Mutations in a minibinder against NinB

The target was recombination protein NinB from Prevotellaceae.

Target sequence: MIFNLNNDKDRADYKDYCNGLYMDALKSGKGFIVEVKKKHRPRSLAQNSYLHVCLQYFASEFGYDEEYVKYNIFKQIVNREIFAKQRTNRRGQPVTYWRSTADLDTKELTDAIEKFRNYSSMVAGLYIPEPNEEAALLEAQKQIALYEKYL

Starting binder sequence: DKKKEKKEEFKKKVKKAYERLIFRIEKFFKRLRFEFTMLLHKIFEEYGFSEEKQEKILAKLHRKFKRRQKKTVRKYKKIYELLAA

Predicted complex (target, then binder):
Amino acid sequence: MIFNLNNDKDRADYKDYCNGLYMDALKSGKGFIVEVKKKHRPRSLAQNSYLHVCLQYFASEFGYDEEYVKYNIFKQIVNREIFAKQRTNRRGQPVTYWRSTADLDTKELTDAIEKFRNYSSMVAGLYIPEPNEEAALLEAQKQIALYEKYL
Amino acid sequence: DKKKEKKEEFKKKVKKAYERLIFRIEKFFKRLRFEFTMLLHKIFEEYGFSEEKQEKILAKLHRKFKRRQKKTVRKYKKIYELLAA
Repeated sequence: MIFNLNNDKDRADYKDYCNGLYMDALKSGKGFIVEVKKKHRPRSLAQNSYLHVCLQYFASEFGYDEEYVKYNIFKQIVNREIFAKQRTNRRGQPVTYWRSTADLDTKELTDAIEKFRNYSSMVAGLYIPEPNEEAALLEAQKQIALYEKYL
Repeated sequence: DKKKEKKEEFKKKVKKAYERLIFRIEKFFKRLRFEFTMLLHKIFEEYGFSEEKQEKILAKLHRKFKRRQKKTVRKYKKIYELLAA
């Protein structure tokens, strides 16, 4: 669970969440730890980490799993040009293969993510925050966490 | 006292099941709307629809799915209220 303590609602939710953990610890005899991290100015997420958040956020909005969004929407619908590669076998027959996201260089992955974000806004009606949109990314991660709770 | 505790446990279980159901209903309608929108965009490209006509059709689709979702949620809310009585 992630709470932005500069937000009044999140601060109240944090207090309630911690009280619940304390009551659970009293009943079960199990302890909990709380880790507090200083919120930095917008961190550049590693591109792979940011891609993961984008895919999870989309999946959480529409009730997909992340793997489905990655292979069926991100690669095959939105970024077909980048990920679908044709090879010719010895007999001149075309064979299609799908690149891994790990095989993309920095520019290719940046372009692929931007295409996906544009597709999400234009076709799905979901705004996926940019890496520097700290508050919006936090809200997206809250939705991801909520979706995982109800899986 | 034991009967009262069992009744409160039942109500808690019903509430959790209801919340999970409503969450899944909302995701189901959002997914259907998105998948229909994908199909419509393929049709728009194939048949060359104007931007104005595309926007009109998509807005109508969005409104229809939103109304259906609300109607379905209301139906299950009534059932939940009967169970929680």

All structures and binding effects described here were computed, and none was measured.

The first candidate had aspartate in place of the binder's Glu19 and asparagine in place of His41. Glu19 had grazed the target's Tyr150, and His41 had rested against its Val123. The pair likely made the binder looser than the starting design, which remained the working design. Asn41 only brushed Val123, and nearby the binder's Thr37 left Val123 while its Arg33 lost a hydrogen bond to the target's Ala124 backbone. A small polar residue may have covered this nonpolar spot poorly.

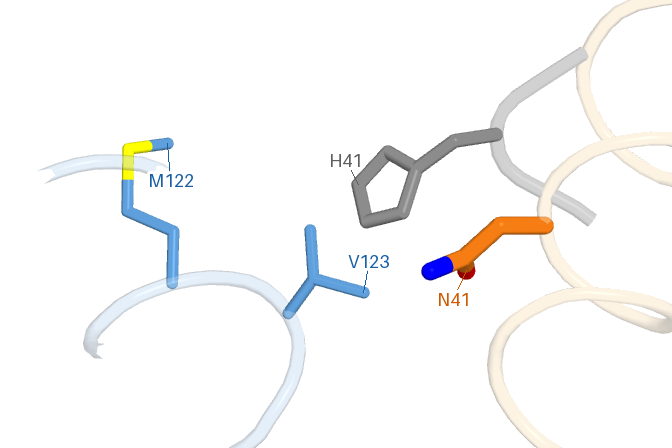
Asparagine in place of His41 near the target's Met122 and Val123, with the old side chain gray, the new one orange and target residues blue. Here and below, any dashes link polar atoms that lie close in one sampled model; a bond that most other predictions lack is treated as absent in the text.

Next came phenylalanine in place of Arg20 and tryptophan in place of Glu35. Arg20 had hydrogen-bonded to the backbone of the target's Tyr150 and Leu151, and Glu35 to its Tyr64. This binder was predicted to underperform the working design badly. No reliable bound structure emerged. Neither aromatic ring could be expected to reproduce the original hydrogen bonds.

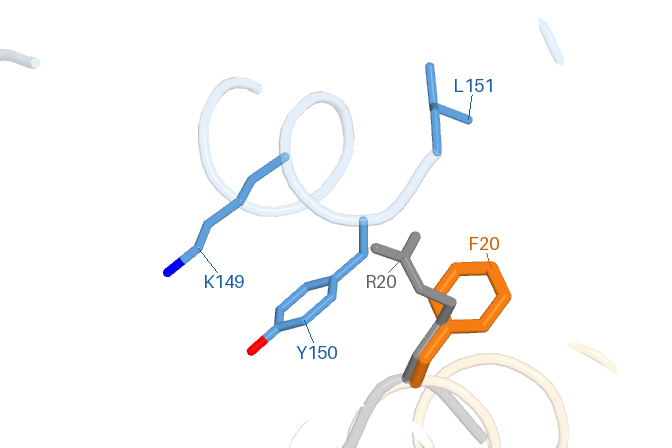
Phenylalanine in place of Arg20, overlaid on the earlier pose near the target's Lys149, Tyr150 and Leu151.

Another candidate carried arginine in place of Lys27 and alanine in place of Phe34. Lys27 had bonded to the target's backbone at Ser60 and Glu61, and Phe34 had nestled among its Phe58, Phe62, Tyr64, Ile73, Tyr119 and Ala124. The computed binding verdict was strongly unfavorable. The binder docked differently, with neither new residue in steady contact. Alanine probably could not fill the ring's hydrophobic pocket, though the arginine may also have contributed.

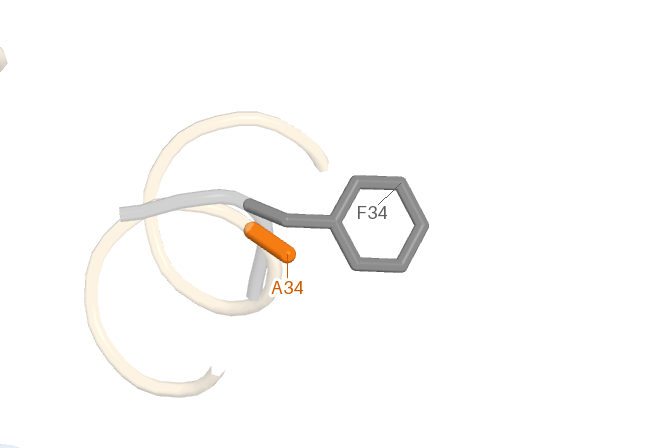
Alanine in place of Phe34, with the old binder overlaid on the new pose and no target residue close enough to draw.

Phenylalanine in place of His41 was then paired with asparagine in place of Val73. His41 had lain against the target's Val123, whereas the binder's Val73, on its second helix, had no lasting target contact. The pair was a predicted gain for binding, and this candidate became the working design. Phe41 still met Val123, and Asn73 stayed clear of the target. A more hydrophobic ring plausibly suited the valine, but neither mutation was tested alone.

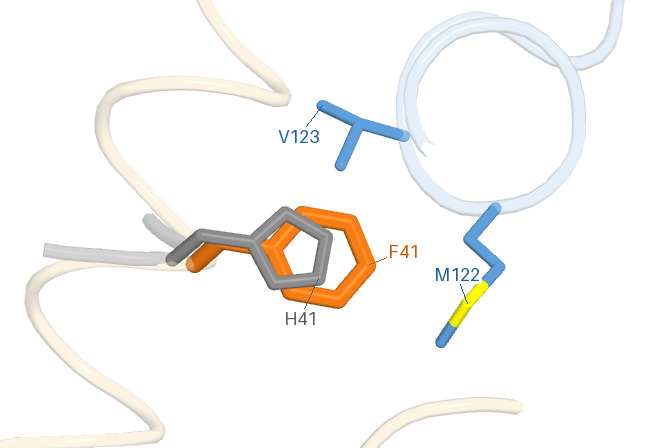
Phenylalanine in place of His41 near the target's Met122 and Val123.

The next candidate had leucine in place of Arg31, which had leaned on the target's Tyr64, and tryptophan in place of Phe41, the partner of its Val123. These mutations likely made the binder much looser than the working design. The complex could not be modelled with confidence. Leucine lacked arginine's reach and charge, and tryptophan may have been too bulky.

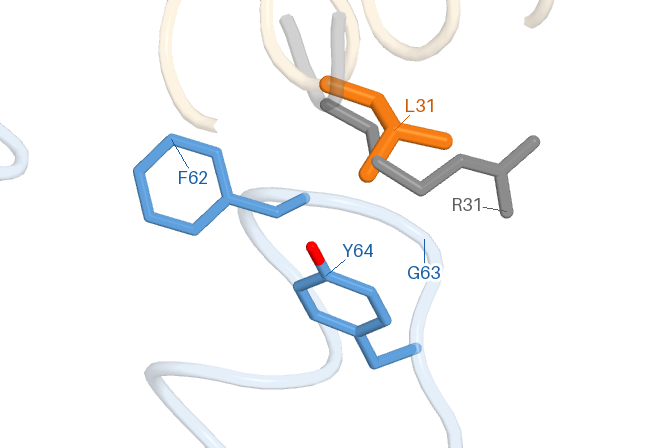
Leucine in place of Arg31 near the target's Phe62, Gly63 and Tyr64.

Glycine in place of Phe23 came with leucine in place of Arg24. Phe23 had pressed against the target's Leu146, Tyr147 and Tyr150, while Arg24 had only skimmed Tyr150. In the prediction, this binder fell far short of the working design. Its placement was uncertain. Glycine left no side chain for that hydrophobic patch and may also have destabilized the binder's helix.

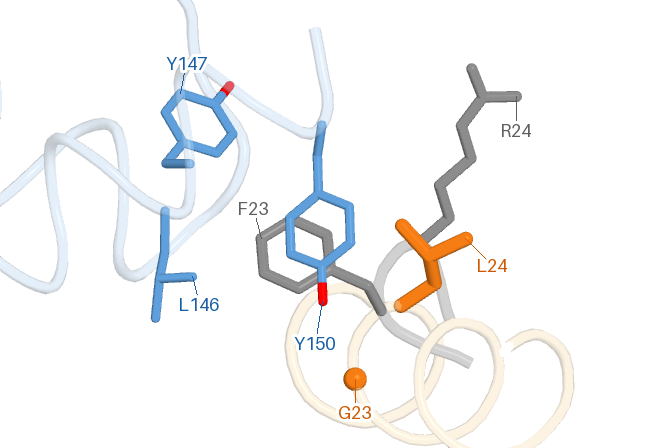
Glycine in place of Phe23 and leucine in place of Arg24 near the target's Leu146, Tyr147 and Tyr150.

Serine in place of Arg24 and lysine in place of Arg31 followed. The old residues had, respectively, brushed the target's Tyr150 and rested on its Tyr64. The predicted verdict on binding was unfavorable. Ser24 had no steady contact, but Lys31 lay along the target's Phe62, Gly63 and Tyr64 and bonded to the Gly63 backbone. The binder's Lys27 also gained a bond to the target's Glu61 backbone. These contacts did not explain the decline.

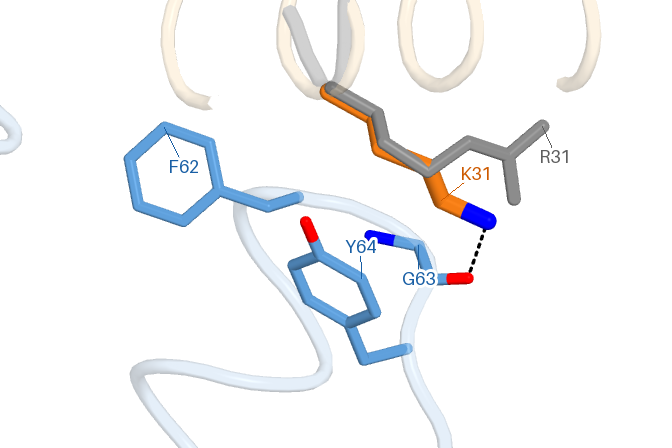
Lysine in place of Arg31 near the target's Phe62, Gly63 and Tyr64, with the old binder overlaid on the new pose.

A further candidate had proline in place of Lys27 and glutamine in place of Arg31. Lys27 had bonded to the target's Ser60 backbone and touched Gly63, next to the Tyr64 that Arg31 contacted. The combination was a large predicted loss for binding. No dependable pose was found. Proline probably disrupted the binder's first helix, and both positive charges facing this stretch of the target were gone.

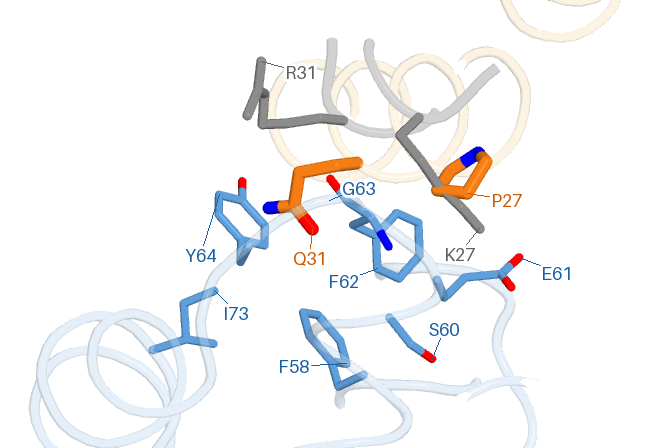
Proline in place of Lys27 and glutamine in place of Arg31, overlaid on the earlier pose near the target's Ser60 through Tyr64.

Valine in place of Phe23 was combined with methionine in place of Glu35. Phe23 had covered the target's Leu146, Tyr147 and Tyr150, and Glu35 had hydrogen-bonded to its Tyr64. The result was likely a far looser binder than the working design. Val23 reached only Tyr150, and Met35 merely grazed Tyr64. New contacts elsewhere, including Phe41 with the target's Met122, apparently could not offset the smaller hydrophobic surface and the missing hydrogen bond.

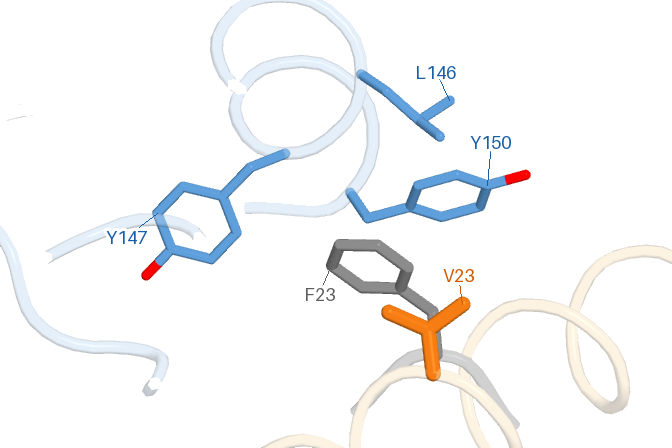
Valine in place of Phe23 near the target's Leu146, Tyr147 and Tyr150.

Then came glutamate in place of Arg31 and asparagine in place of Arg33. Arg31 had sat against the target's Tyr64, and Arg33 had lightly touched its Phe62 and Ala124. This binder was computed to underperform the working design by a wide margin. It adopted another pose, with Glu31 just reaching the target's Leu137 and Asn33 making no lasting contact. The shift toward negative charge may have suited the original site, around the target's Glu61, poorly.

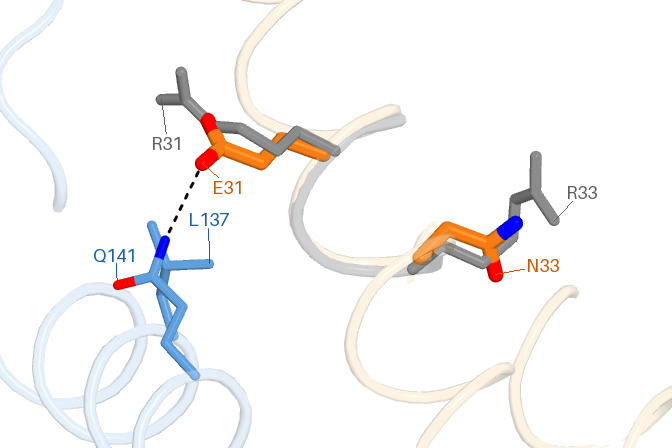
Glutamate in place of Arg31 and asparagine in place of Arg33, with the target's Leu137 and Gln141 drawn and the old binder overlaid on the new pose.

The next mutations were valine in place of Arg31 and threonine in place of Phe34. Both old residues had contacted the target's Tyr64, with Phe34 occupying the largely aromatic pocket beside it. The modelled verdict was heavily against binding. No trustworthy complex resulted. Threonine, like alanine earlier, was probably too small for the pocket, and both new residues branch close to the backbone, which helices tend to disfavor.

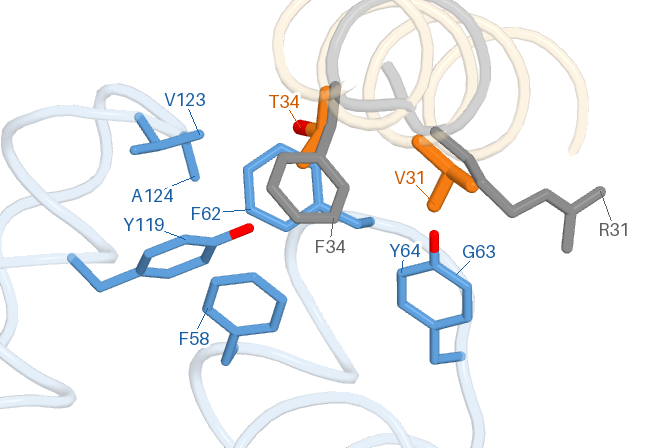
Valine in place of Arg31 and threonine in place of Phe34, overlaid on the earlier pose near the target's Phe58, Phe62, Tyr64 and Tyr119.

Leucine in place of Phe23 accompanied aspartate in place of Lys30. Phe23 had spanned the target's Leu146, Tyr147 and Tyr150, and Lys30 had formed a salt bridge with its Glu61. Together they were a predicted loss for binding. Leu23 kept only Tyr150, and Asp30 lay against the target's Phe62 without the salt bridge. Contacts elsewhere were both gained and lost. Reduced hydrophobic coverage and an acid near Glu61 were both plausible causes.

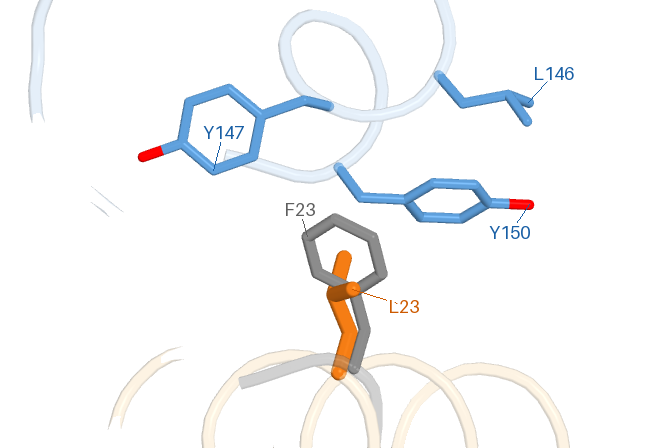
Leucine in place of Phe23 near the target's Leu146, Tyr147 and Tyr150.

Another candidate had glutamate in place of Lys30 and histidine in place of Glu35, whose partners had been the target's Glu61 and Tyr64, respectively. These mutations likely left the binder much looser than the working design. Its position on the target was unresolved. Glu30 would be expected to repel Glu61, and histidine may not have preserved the hydrogen bond to Tyr64.

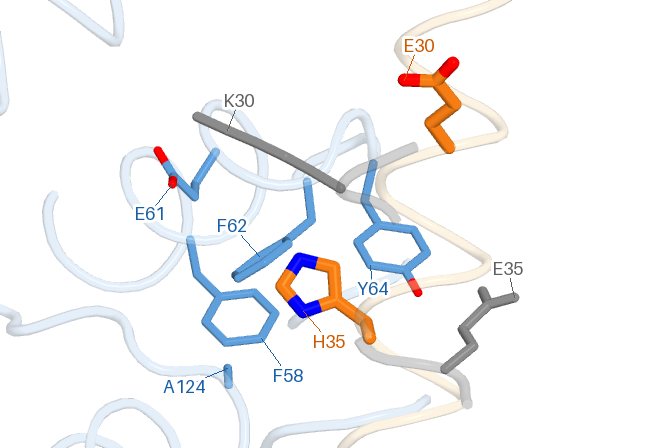
Glutamate in place of Lys30 and histidine in place of Glu35, overlaid on the earlier pose near the target's Glu61, Phe62 and Tyr64.

Methionine in place of Arg20 was tried with aspartate in place of Arg31. Arg20 had bonded to the backbone of the target's Leu151, and Arg31 had rested on its Tyr64. This binder was predicted to trail the working design badly. No convincing docking was obtained. Methionine's side chain could not donate a hydrogen bond, and aspartate put a short acid where a long basic residue had been.

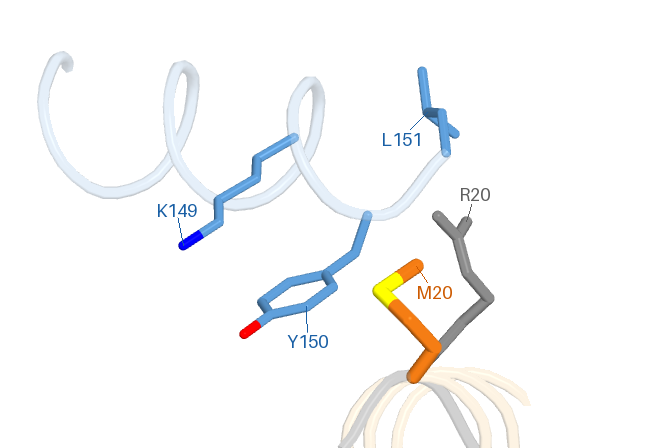
Methionine in place of Arg20, overlaid on the earlier pose near the target's Lys149, Tyr150 and Leu151.

Valine in place of Met38 and glutamine in place of Phe41 came next. Met38 had skimmed the target's Ile77, Tyr119 and Val123, and Phe41 had lain against Val123. The computed verdict on binding was unfavorable. Val38 no longer reached Ile77, and although Gln41 still met Val123, the binder's Thr37 lost that contact. As with asparagine earlier, a polar amide at position 41 may have been a poor partner for valine.

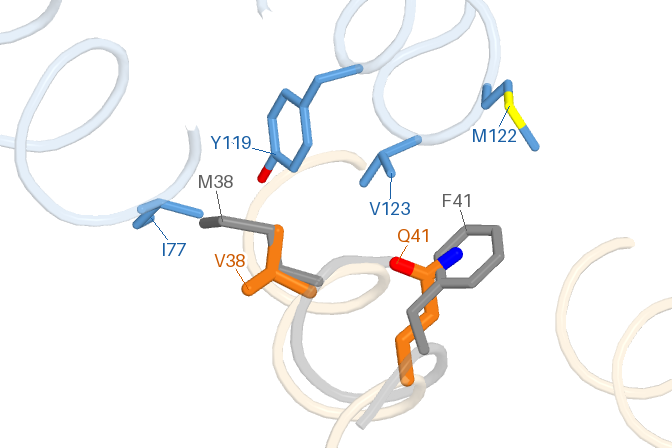
Valine in place of Met38 and glutamine in place of Phe41 near the target's Ile77, Tyr119, Met122 and Val123.

Glycine in place of Lys27 was paired with arginine in place of Met38. Lys27 had bonded to the target's Ser60 backbone, while Met38 had made only glancing contacts. The pair was a large predicted loss for binding. Gly27 just brushed the target's Glu61 and Phe62, and Arg38 grazed its Tyr68, Ile77, Tyr119 and Val123. Despite gains elsewhere, the lost bond, a more flexible helix or a charge beside nonpolar residues could have been responsible.

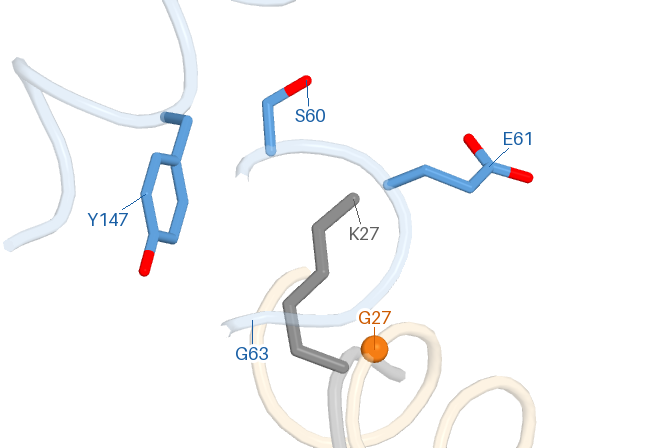
Glycine in place of Lys27 near the target's Ser60, Glu61, Gly63 and Tyr147.

The next candidate carried glycine in place of Lys13, which had no steady target contact, and arginine in place of Thr37, which had rested on the target's Val123. These mutations likely made the binder tighter, and it became the working design. Gly13 remained out of contact, while Arg37 hydrogen-bonded to the backbone of the target's Met122 and Val123. Arginine can donate several bonds to the carbonyls exposed at such a helix end, a plausible explanation, although its effect was not separated from the glycine's.

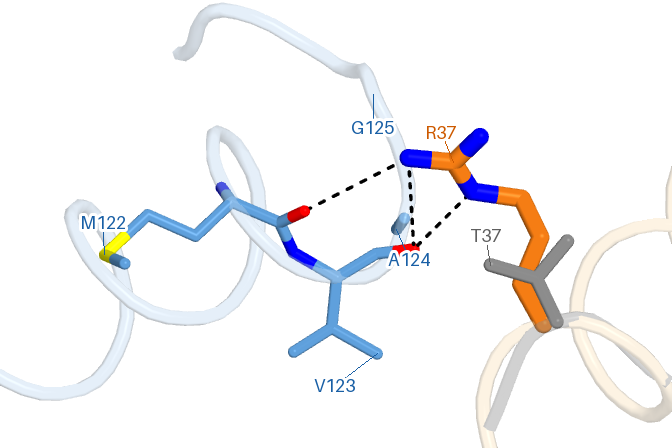
Arginine in place of Thr37 near the target's Met122 through Gly125, with the old binder overlaid on the new pose.

Arginine in place of Lys12 then came with tyrosine in place of Arg37. In the working design, Lys12 had formed a salt bridge with the target's Asp24, and Arg37 had bonded to its Met122 and Val123 backbone. This binder was predicted to underperform that design greatly. Arg12 had no lasting contact, and Tyr37 lay against Val123 without the hydrogen bonds. New contacts elsewhere, including Glu19 with the target's Tyr150, apparently did not replace those polar links.

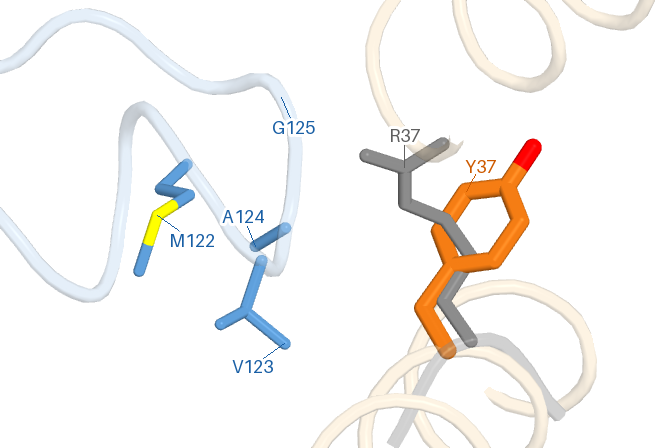
Tyrosine in place of Arg37 near the target's Met122 through Gly125.

Arginine in place of Lys30 was combined with lysine in place of Arg37. Lys30 had paired with the target's Glu61 and touched Phe62, while Arg37 had held the Met122 and Val123 backbone. The predicted binding verdict was strongly unfavorable. Arg30 kept the salt bridge, but Lys37 only brushed the target's Val123 and Ala124, and the binder shifted, bringing its Leu58 and His62 into contact. This suggested that position 37 needed arginine's forked hydrogen-bonding group as well as a positive charge, though Arg30 may have contributed.

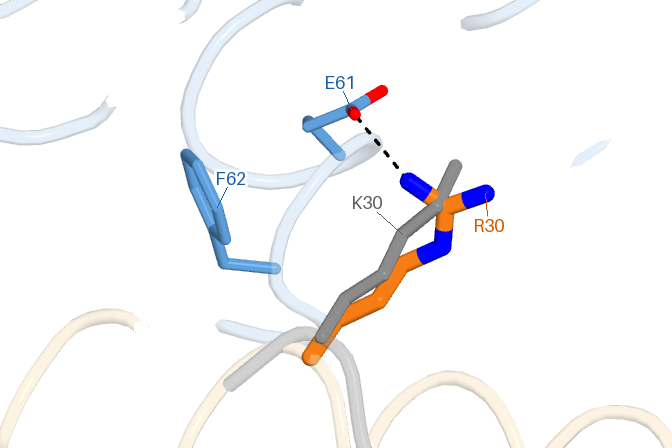
Arginine in place of Lys30 near the target's Glu61 and Phe62.

The best design overall carried forward glycine in place of Lys13, arginine in place of Thr37, phenylalanine in place of His41 and asparagine in place of Val73. It was predicted to bind far better than the starting design, with a confidently modelled interface.

Final binder sequence: DKKKEKKEEFKKGVKKAYERLIFRIEKFFKRLRFEFRMLLFKIFEEYGFSEEKQEKILAKLHRKFKRRQKKTNRKYKKIYELLAA

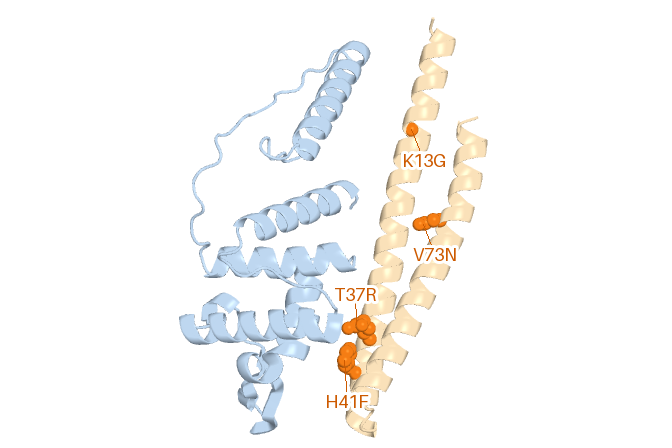
The whole final complex, with the target pale blue, the binder pale orange and side chains that differ from the start as orange spheres.

For this target, the predictions favored an interface carried by the binder's first helix, with phenylalanines at three sites: Phe23 against the target's Leu146, Tyr147 and Tyr150, Phe34 in the pocket formed by its Phe58, Phe62, Tyr64, Ile73, Tyr119 and Ala124, and Phe41 on its Val123. They also favored long basic side chains bonding to the target's backbone, with Arg20 at Tyr150 and Leu151, Lys27 at Ser60, Arg31 at Gly63, and Arg37 at Met122 and Val123. The binder's Lys12 and Lys30 paired with the target's Asp24 and Glu61, respectively, and its Glu35 hydrogen-bonded to the target's Tyr64.

Because every candidate carried two mutations, these preferences remained inferences. The predictions argued against smaller residues at binder positions 23 and 34, polar amides at 41, acids at 30 and 31, and glycine or proline at contact positions in the helix. Even exchanges between lysine and arginine appeared only in candidates predicted to bind less well, so side-chain shape seemed to matter alongside charge.